A tyrosine sat near the very end of the target chain, in a loop beside a strip of strand residues rich in leucine. That loop and those strands formed much of the site where a nanobody was modelled against 5-hydroxyisourate hydrolase from an unclassified Pseudoalteromonas.

Target sequence, possibly a single domain of the protein: MSKSPITTHILDTSTGKPAANVAVKLFKLTNNEWVQLTQGKTDSDGRITDWLNTEVEFATYKLVFDLDSYYQNQPTPAFYPEAQITFRLQDTKHHHIPLLLSPFGYSTYRGS

Starting nanobody: EVQLVESGGGLVQAGGSLRLSCVASGIEEPPPVLAWYRQPPGNERDWVATIHETSTTYADSVKGRFTVSRDNAKNTLYLQMNSLEPEDTATYYCWDFEDDIWGQGTLVTVSS

The predicted pose of the binder on its target:
């Protein structure tokens, strides 16, 4: 299987389960404007792995996660309607950018 | 390449304690997010606890009795189980969130 050069994965740390069916958009900063490159929804394992099939440039990118749609299906009301993660692509290795999500906090790290 | 091997399971009387270990190998860096799950006989696999750095979360059924911790120098995840009940009888698995890799499991039997 060929992974896209930028992938993501969502874990709901309040339940220990992946967050499925979350809409995510990927943007690239071009001429001081955010240009959407692609979008997708997380699968049953909370992953998006195959939504971009073009080569990527060394640039600044942003992931935007639609959390309202996720929390509509949860007993906990949404505090964060969305999460945004801005990062730089600075090498040719795969860039995995997961979201660790809880009701009143979220975090990320560069995965493998 | 990443492998997880659980150990420390066994037979214990109700009210007793056990400490489970999960050793990660084939890794360049410690896995950022690790979790424990358990599968009672004839049932589905249930989430037990998750750890990311020092942040821990627990299923309601184990809060106050179980403690998850890790030693990154040894690439080892631990589960300290106290005040064990017959309902805790299960095969316990560790899980690497990023790599989606499970260990083989270690059986814990709690006798009344």
């Amino acid at each position: 299987m060929s992974k896209s050069p930028i992938t993501t994965h969502i874990l709901d740390t309040s339940t220990g389960k992946p967050a499925a069916n979350v809409a995510v958009k990927l943007f690239k900063l071009t001429n001081n404007e955010w240009v959407q490159l692609t979008q997708g929804k997380t699968d049953s394992d909370g992953r998006i792995t195959d939504w971009l099939n073009t080569e990527v440039e060394f640039a600044t990118y942003k992931l935007v996660f639609d959390l309202d749609s996720y929390y509509q299906n949860q007993p906990t009301p949404a505090f964060y309607p969305e999460a945004q993660i801005t990062f730089r692509l600075q090498d040719t290795k795969h860039h995995h950018i997961p979201l660790l999500l809880s009701p009143f906090g979220y975090s990320t790290y560069r995965g493998s | 390449e990443v492998q997880l091997v659980e150990s420390g399971g066994g037979l214990v009387q109700a009210g007793g304690s056990l400490r489970l270990s999960c050793v990660a190998s084939g890794i360049e860096e410690p896995p950022p997010v690790l979790a424990w799950y358990r599968q009672p006989p004839g049932n589905e696999r249930d989430w037990v606890a998750t750890i990311h750095e020092t942040s821990t979360t627990y299923a309601d059924s184990v809060k106050g009795r179980f403690t998850v911790s890790r030693d990154n120098a040894k690439n080892t995840l631990y589960l300290q189980m106290n005040s064990l009940e017959p309902e805790d009888t299960a095969t316990y698995y560790c899980w690497d969130f990023e790599d989606d890799i499970w260990g083989q499991g270690t059986l814990v039997t709690v006798s009344s």

All structures and binding changes here came from prediction, and none was measured in the lab. Each design carried one mutation and was compared with the parent sequence, meaning the best one up to that point. Residues are numbered sequentially along each chain, without an antibody numbering scheme.

## Design 1: histidine 52 to tyrosine

His52, in the nanobody's CDR2, rested against the target's Leu100 and that loop tyrosine, Tyr109. Mutating it to tyrosine was predicted to be neutral, and the parent sequence stayed. The model could not place this variant reliably, so what the larger ring touched was unknown.

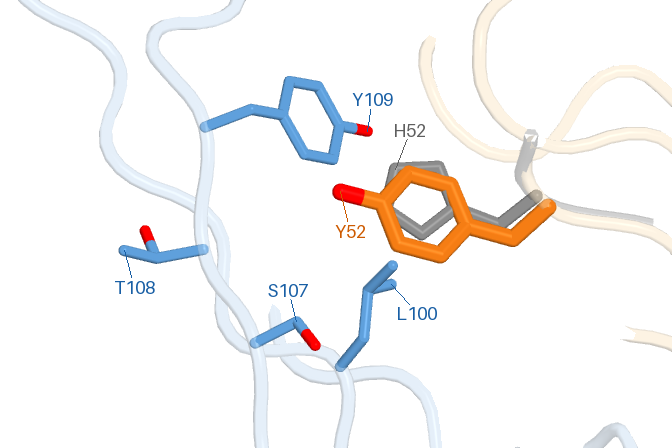
Histidine 52 to tyrosine near target Leu100 and Tyr109, with the old side chain in gray, the new one in orange and target residues in blue. In every panel, a dashed line is a polar contact in that particular model; the description keeps to bonds found in a majority of the models.

## Design 2: proline 32 to leucine

Pro32, in CDR1, lay against the target's Tyr109. The leucine variant came out behind in the prediction, and its placement was uncertain. Proline stiffens a loop and stacks well on aromatic rings, and leucine may have failed to replace either property.

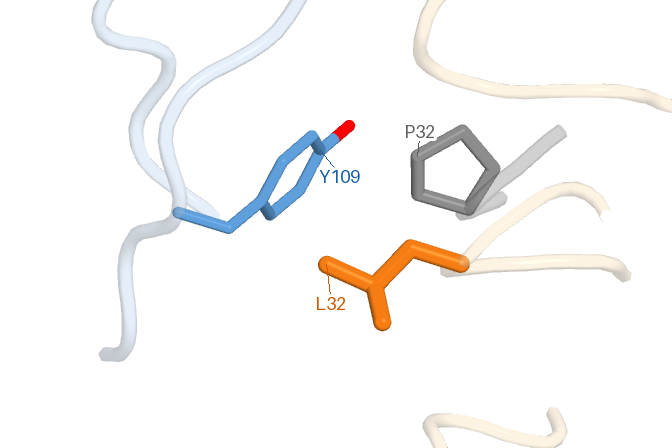
Proline 32 to leucine beside target Tyr109.

## Design 3: proline 32 to serine

Next, the proline touching target Tyr109 became a small, polar serine. The result was a predicted loss, again without a dependable structure. Since both a larger and a smaller residue had fallen short, bulk alone seemed an unlikely explanation.

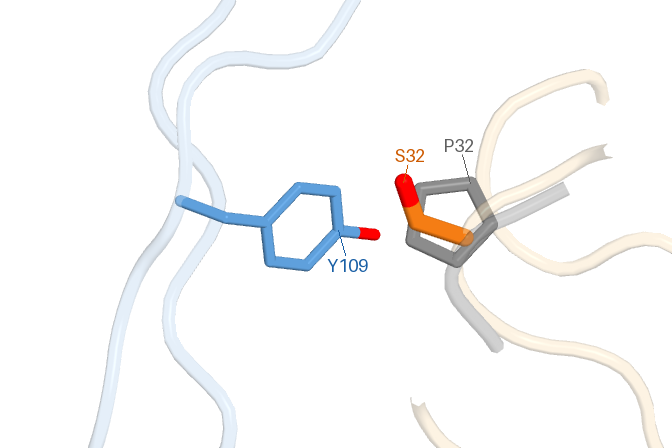
Proline 32 to serine next to target Tyr109.

## Design 4: valine 33 to glutamine

Val33, also in CDR1, made nonpolar contact with the target's Leu100 and Tyr109. The predicted effect of glutamine was negative. No trustworthy complex emerged, but a long side chain ending in a polar amide was plausibly a poor match for this greasy spot.

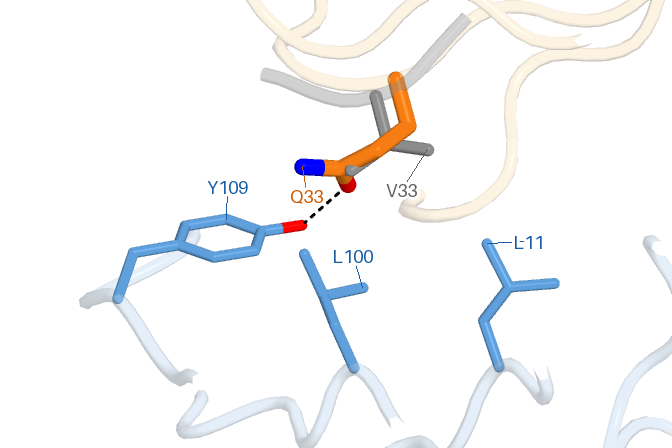
Valine 33 to glutamine among target Leu11, Leu100 and Tyr109.

## Design 5: phenylalanine 97 to tyrosine

Phe97, in CDR3, sat against the target's His9, Ile10, Leu11, Pro98 and Leu100, while its backbone hydrogen-bonded to target Arg47. Tyrosine here was expected to reduce affinity. The binding geometry was unresolved, though the added hydroxyl may have lacked a partner in these largely nonpolar surroundings.

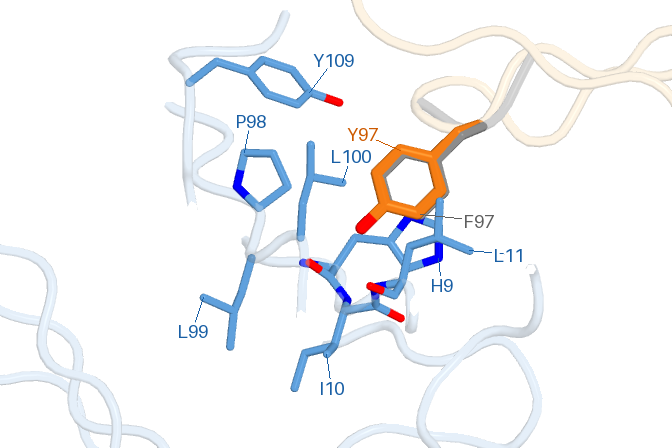
Phenylalanine 97 to tyrosine, with target His9, Leu11, Pro98 and Leu100.

## Design 6: proline 32 to aspartate

This mutation put a negative charge where the nanobody's proline had met target Tyr109. It was predicted to be deleterious, and the model settled on no clear arrangement. A carboxylate is costly to strip of water and probably made a poor substitute for the proline ring.

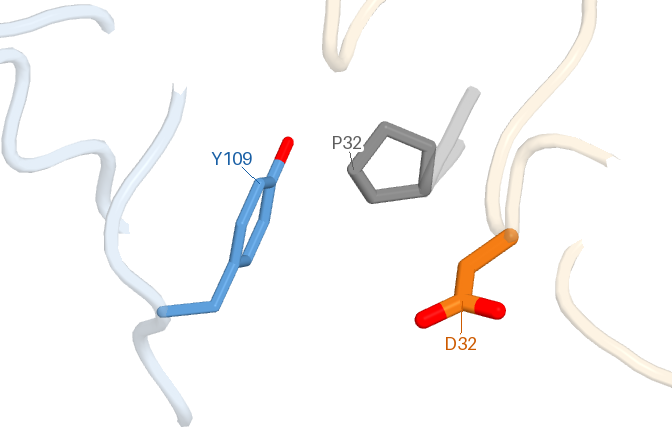
Proline 32 to aspartate alongside target Tyr109.

## Design 7: phenylalanine 97 to alanine

Alanine cut away the CDR3 ring that had reached from target His9 and Leu11 across to Pro98 and Leu100. The design came out behind in the prediction. Its contacts could not be read with confidence, but a lone methyl group would presumably have left that surface uncovered.

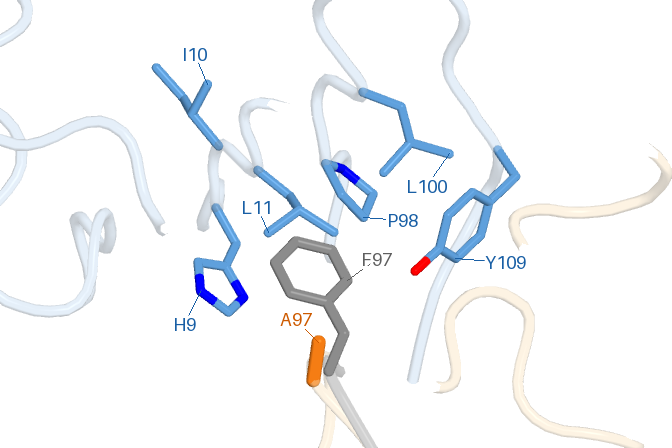
Phenylalanine 97 to alanine, laid onto the earlier design's pose, with target His9, Leu11, Pro98 and Leu100.

## Design 8: threonine 57 to methionine

Thr57, in CDR2, formed a hydrogen bond with the backbone of the target's Thr13. Methionine left the prediction essentially unchanged, so threonine was kept. Although the variant's structure was uncertain, the result hinted that this hydrogen bond was replaceable.

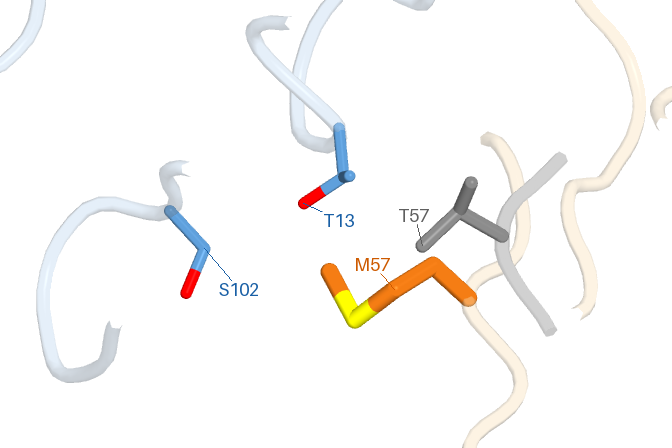
Threonine 57 to methionine near target Thr13 and Ser102.

## Design 9: phenylalanine 97 to histidine

Histidine offered a smaller, more polar ring in place of the phenylalanine lying on target His9, Ile10, Leu11, Pro98 and Leu100. The predicted effect was negative. There was no reliable model to inspect, but the loss of nonpolar area was a reasonable suspect.

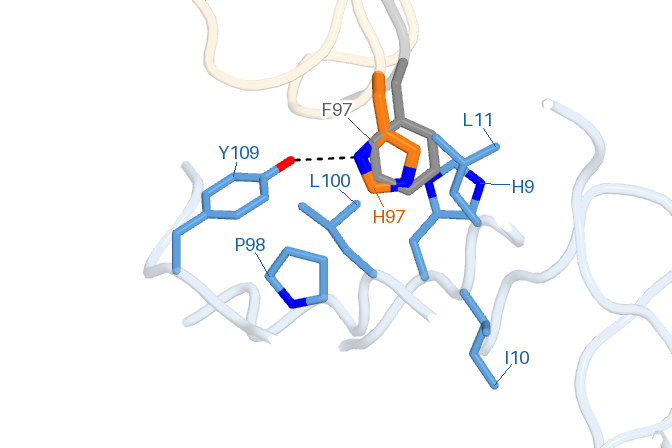
Phenylalanine 97 to histidine amid target His9, Leu11, Pro98 and Leu100.

## Design 10: phenylalanine 97 to tryptophan

Tryptophan put a fused double ring where phenylalanine had covered the same patch, from target His9 to Leu100. This design came out ahead in the prediction and became the parent sequence.

Trp97 kept its predecessor's packing partners, reached the target's Tyr109 as well, and made a hydrogen bond to target His9. The backbone bond to target Arg47 was no longer seen. The likely advantage was a broad nonpolar face combined with a well-placed ring NH, a pairing that tyrosine, histidine and alanine apparently could not supply.

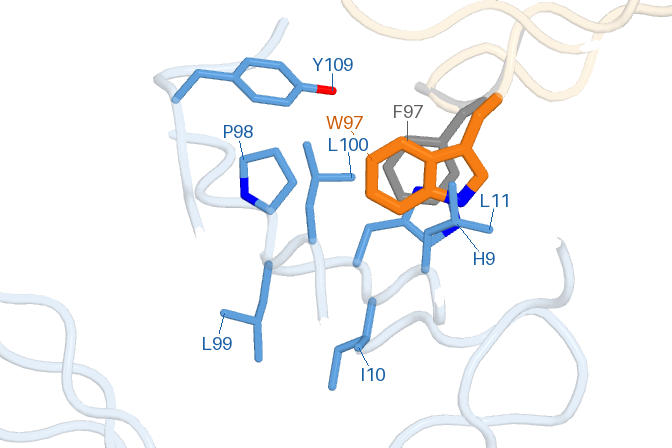
Phenylalanine 97 to tryptophan, with target His9, Leu11, Pro98, Leu100 and Tyr109.

## Design 11: aspartate 100 to alanine

The nanobody's Asp100, in CDR3, lay close to the target's Asp45, bringing like charges together. Replacing it with alanine gave a large predicted loss and no convincing complex. The known contacts did not explain this, since removing a repulsion would ordinarily help. The aspartate may have supported the shape of CDR3 or complemented the nearby target Arg47.

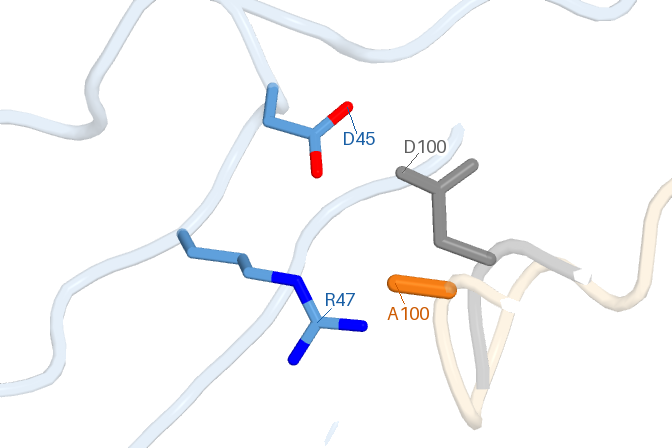
Aspartate 100 to alanine near target Asp45 and Arg47.

## Design 12: threonine 50 to aspartate

Thr50, in CDR2, only grazed the target's Leu11. Aspartate at this position was predicted to be strongly deleterious, and the variant could not be positioned with any certainty. So light a contact hardly accounted for the drop. More plausibly, the mutation forced a charge into a sheltered spot next to the leucine.

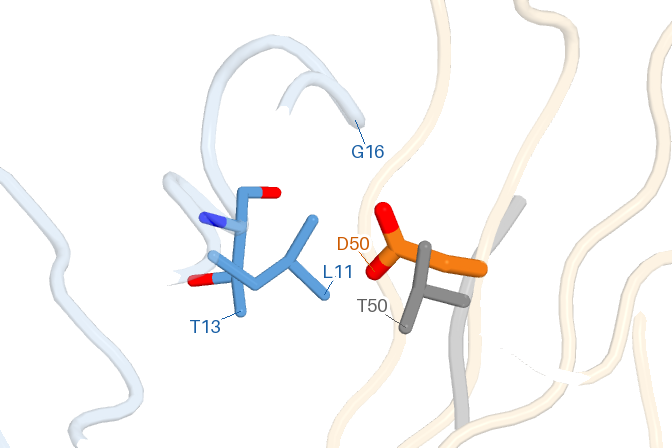
Threonine 50 to aspartate, with target Leu11, Thr13 and Gly16.

## Design 13: aspartate 99 to threonine

Asp99, in CDR3, made marginal contact with the target's Arg47. Threonine was expected to reduce affinity. The structure was too uncertain to show why, but opposite charges attract even without close contact, and the mutation may have given up that pull.

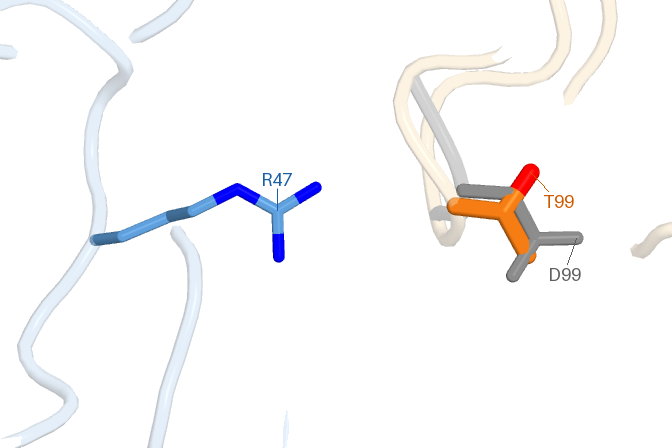
Aspartate 99 to threonine beside target Arg47.

## Design 14: proline 32 to lysine

Lysine brought a long, positively charged side chain to the CDR1 position where proline touched target Tyr109. The design came out far behind in the prediction, with no well-defined binding mode. Lysine can interact favorably with aromatic rings, but any such benefit was apparently outweighed, perhaps by the loss of proline's compact rigidity.

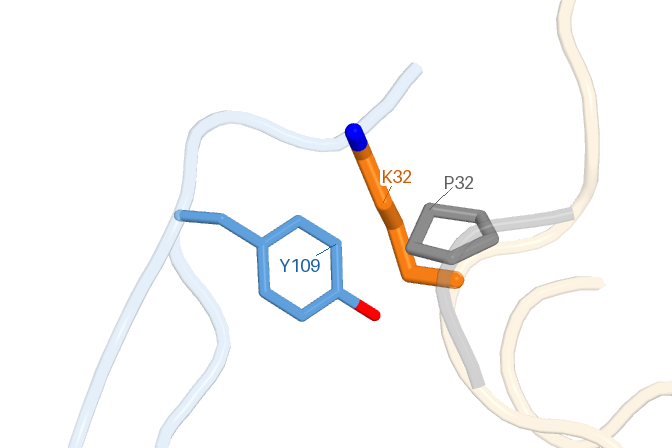
Proline 32 to lysine next to target Tyr109.

## Design 15: tryptophan 97 to valine

In the parent sequence, Trp97 hydrogen-bonded to target His9 and spanned the surface from Leu11 to Tyr109. The predicted effect of valine was strongly negative. Its contacts remained undetermined, but valine could offer neither the reach nor the hydrogen bond, which suggested that being hydrophobic was not enough here.

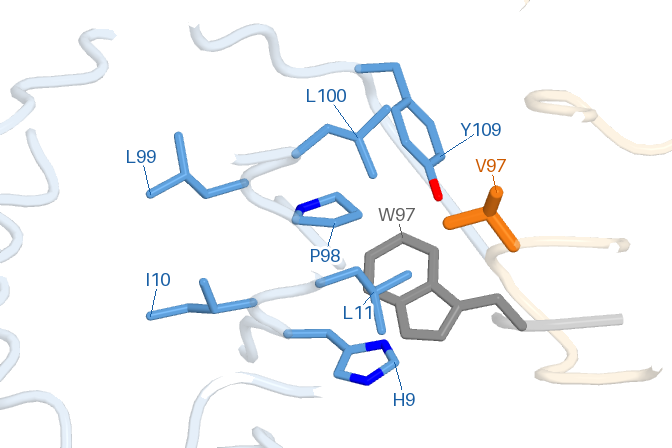
Tryptophan 97 to valine among target His9, Leu11, Pro98, Leu100 and Tyr109.

## Design 16: histidine 52 to tyrosine, alongside Trp97

The first mutation was repeated in the current parent sequence, where His52 packed against target Leu100 but no longer against Tyr109. This time it brought a predicted loss, once more without a credible structure. The contacts did not reveal the cause, though the shift from neutral suggested that the mutation's effect depended on the residue at nanobody position 97.

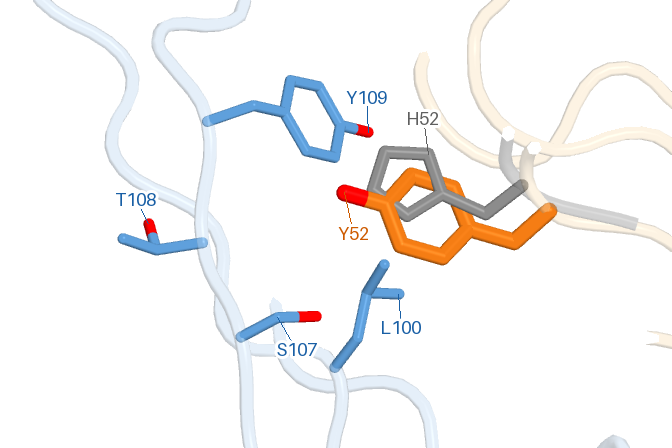
Histidine 52 to tyrosine, with target Leu100, Ser107, Thr108 and Tyr109.

## Design 17: threonine 57 to tyrosine

Tyrosine replaced the CDR2 threonine that hydrogen-bonded to the backbone of target Thr13. The mutation was expected to enhance affinity greatly, and it joined Trp97 in the new parent sequence.

Tyr57 packed against target Thr13 in place of the hydrogen bond. Elsewhere, the nanobody's His52 regained contact with target Tyr109, and its Trp95 picked up target Pro18. The flat ring may therefore have helped seat the whole binding face. Flexible methionine had made no predicted difference here, although it was tried before Trp97 was present.

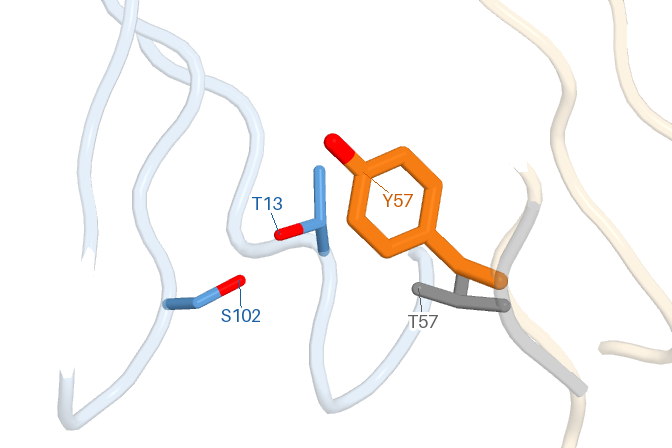
Threonine 57 to tyrosine near target Thr13 and Ser102.

## Design 18: histidine 52 to phenylalanine

With Tyr57 in place, the nanobody's His52 touched both Leu100 and Tyr109 of the target. Phenylalanine was predicted to be beneficial and was carried forward.

Phe52 had the same partners, so the gain probably came from a less polar ring suiting the leucine and tyrosine better. Tyrosine's hydroxyl might explain why that similar ring had not helped, but tyrosine was tested only in earlier parent sequences, so the comparison was indirect.

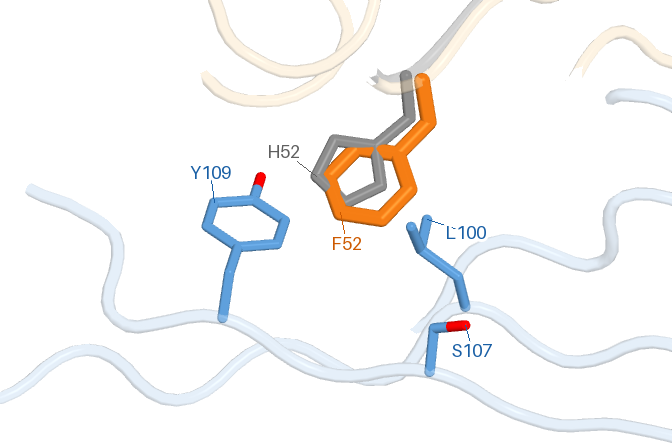
Histidine 52 to phenylalanine, with target Leu100, Ser107 and Tyr109.

## Design 19: proline 32 to isoleucine

Pro32 still lay against target Tyr109 when it was changed to isoleucine. The result was a predicted loss, and proline stayed. Ile32 kept the contact with Tyr109, and the nanobody's Phe52 even gained one with target Ser107, so the contacts did not explain the outcome. As with the other replacements, losing proline's hold on the CDR1 backbone was a plausible cause.

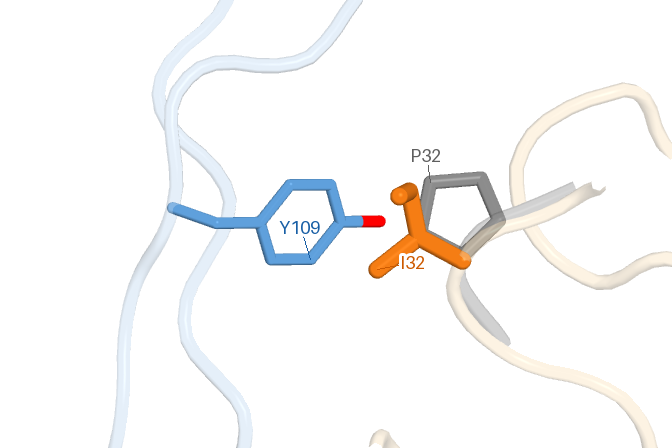
Proline 32 to isoleucine beside target Tyr109.

## What this target wants from a binder

The best sequence was design 18, which combined phenylalanine 97 to tryptophan, threonine 57 to tyrosine and histidine 52 to phenylalanine. It came out far ahead of the starting nanobody in the prediction, with a confidently modelled interface.

Final nanobody: EVQLVESGGGLVQAGGSLRLSCVASGIEEPPPVLAWYRQPPGNERDWVATIFETSTYYADSVKGRFTVSRDNAKNTLYLQMNSLEPEDTATYYCWDWEDDIWGQGTLVTVSS

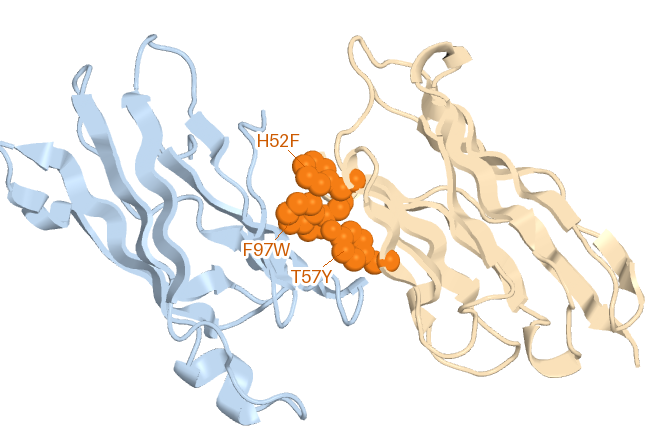
The whole final complex, with the target in pale blue, the nanobody in pale orange and the side chains that differ from the start as orange spheres.

The predictions favored aromatic side chains at three nanobody positions. Tryptophan at 97 covered the target's strand surface around Leu11 and Leu100, reached Tyr109 and hydrogen-bonded to His9. Phenylalanine at 52 met target Leu100 and Tyr109, and tyrosine at 57 lay on target Thr13. In CDR1, they favored keeping the compact, nonpolar Pro32 and Val33 against target Tyr109.

Other nanobody residues contributed contacts but were never mutated, so their preferences remained untested. Framework Tyr37 and Trp47 held the target's Ser14 to Gly16 stretch, and Trp95 touched target Leu11 and Pro18. Glu98 hydrogen-bonded to target Arg47, Tyr109 and Ser112.

The predictions argued against smaller rings or aliphatic residues at nanobody position 97, every tested replacement for Pro32, glutamine at 33 and aspartate at 50. They also favored retaining the nanobody's Asp99 and Asp100, even though one scarcely touched the target and the other sat beside a like charge.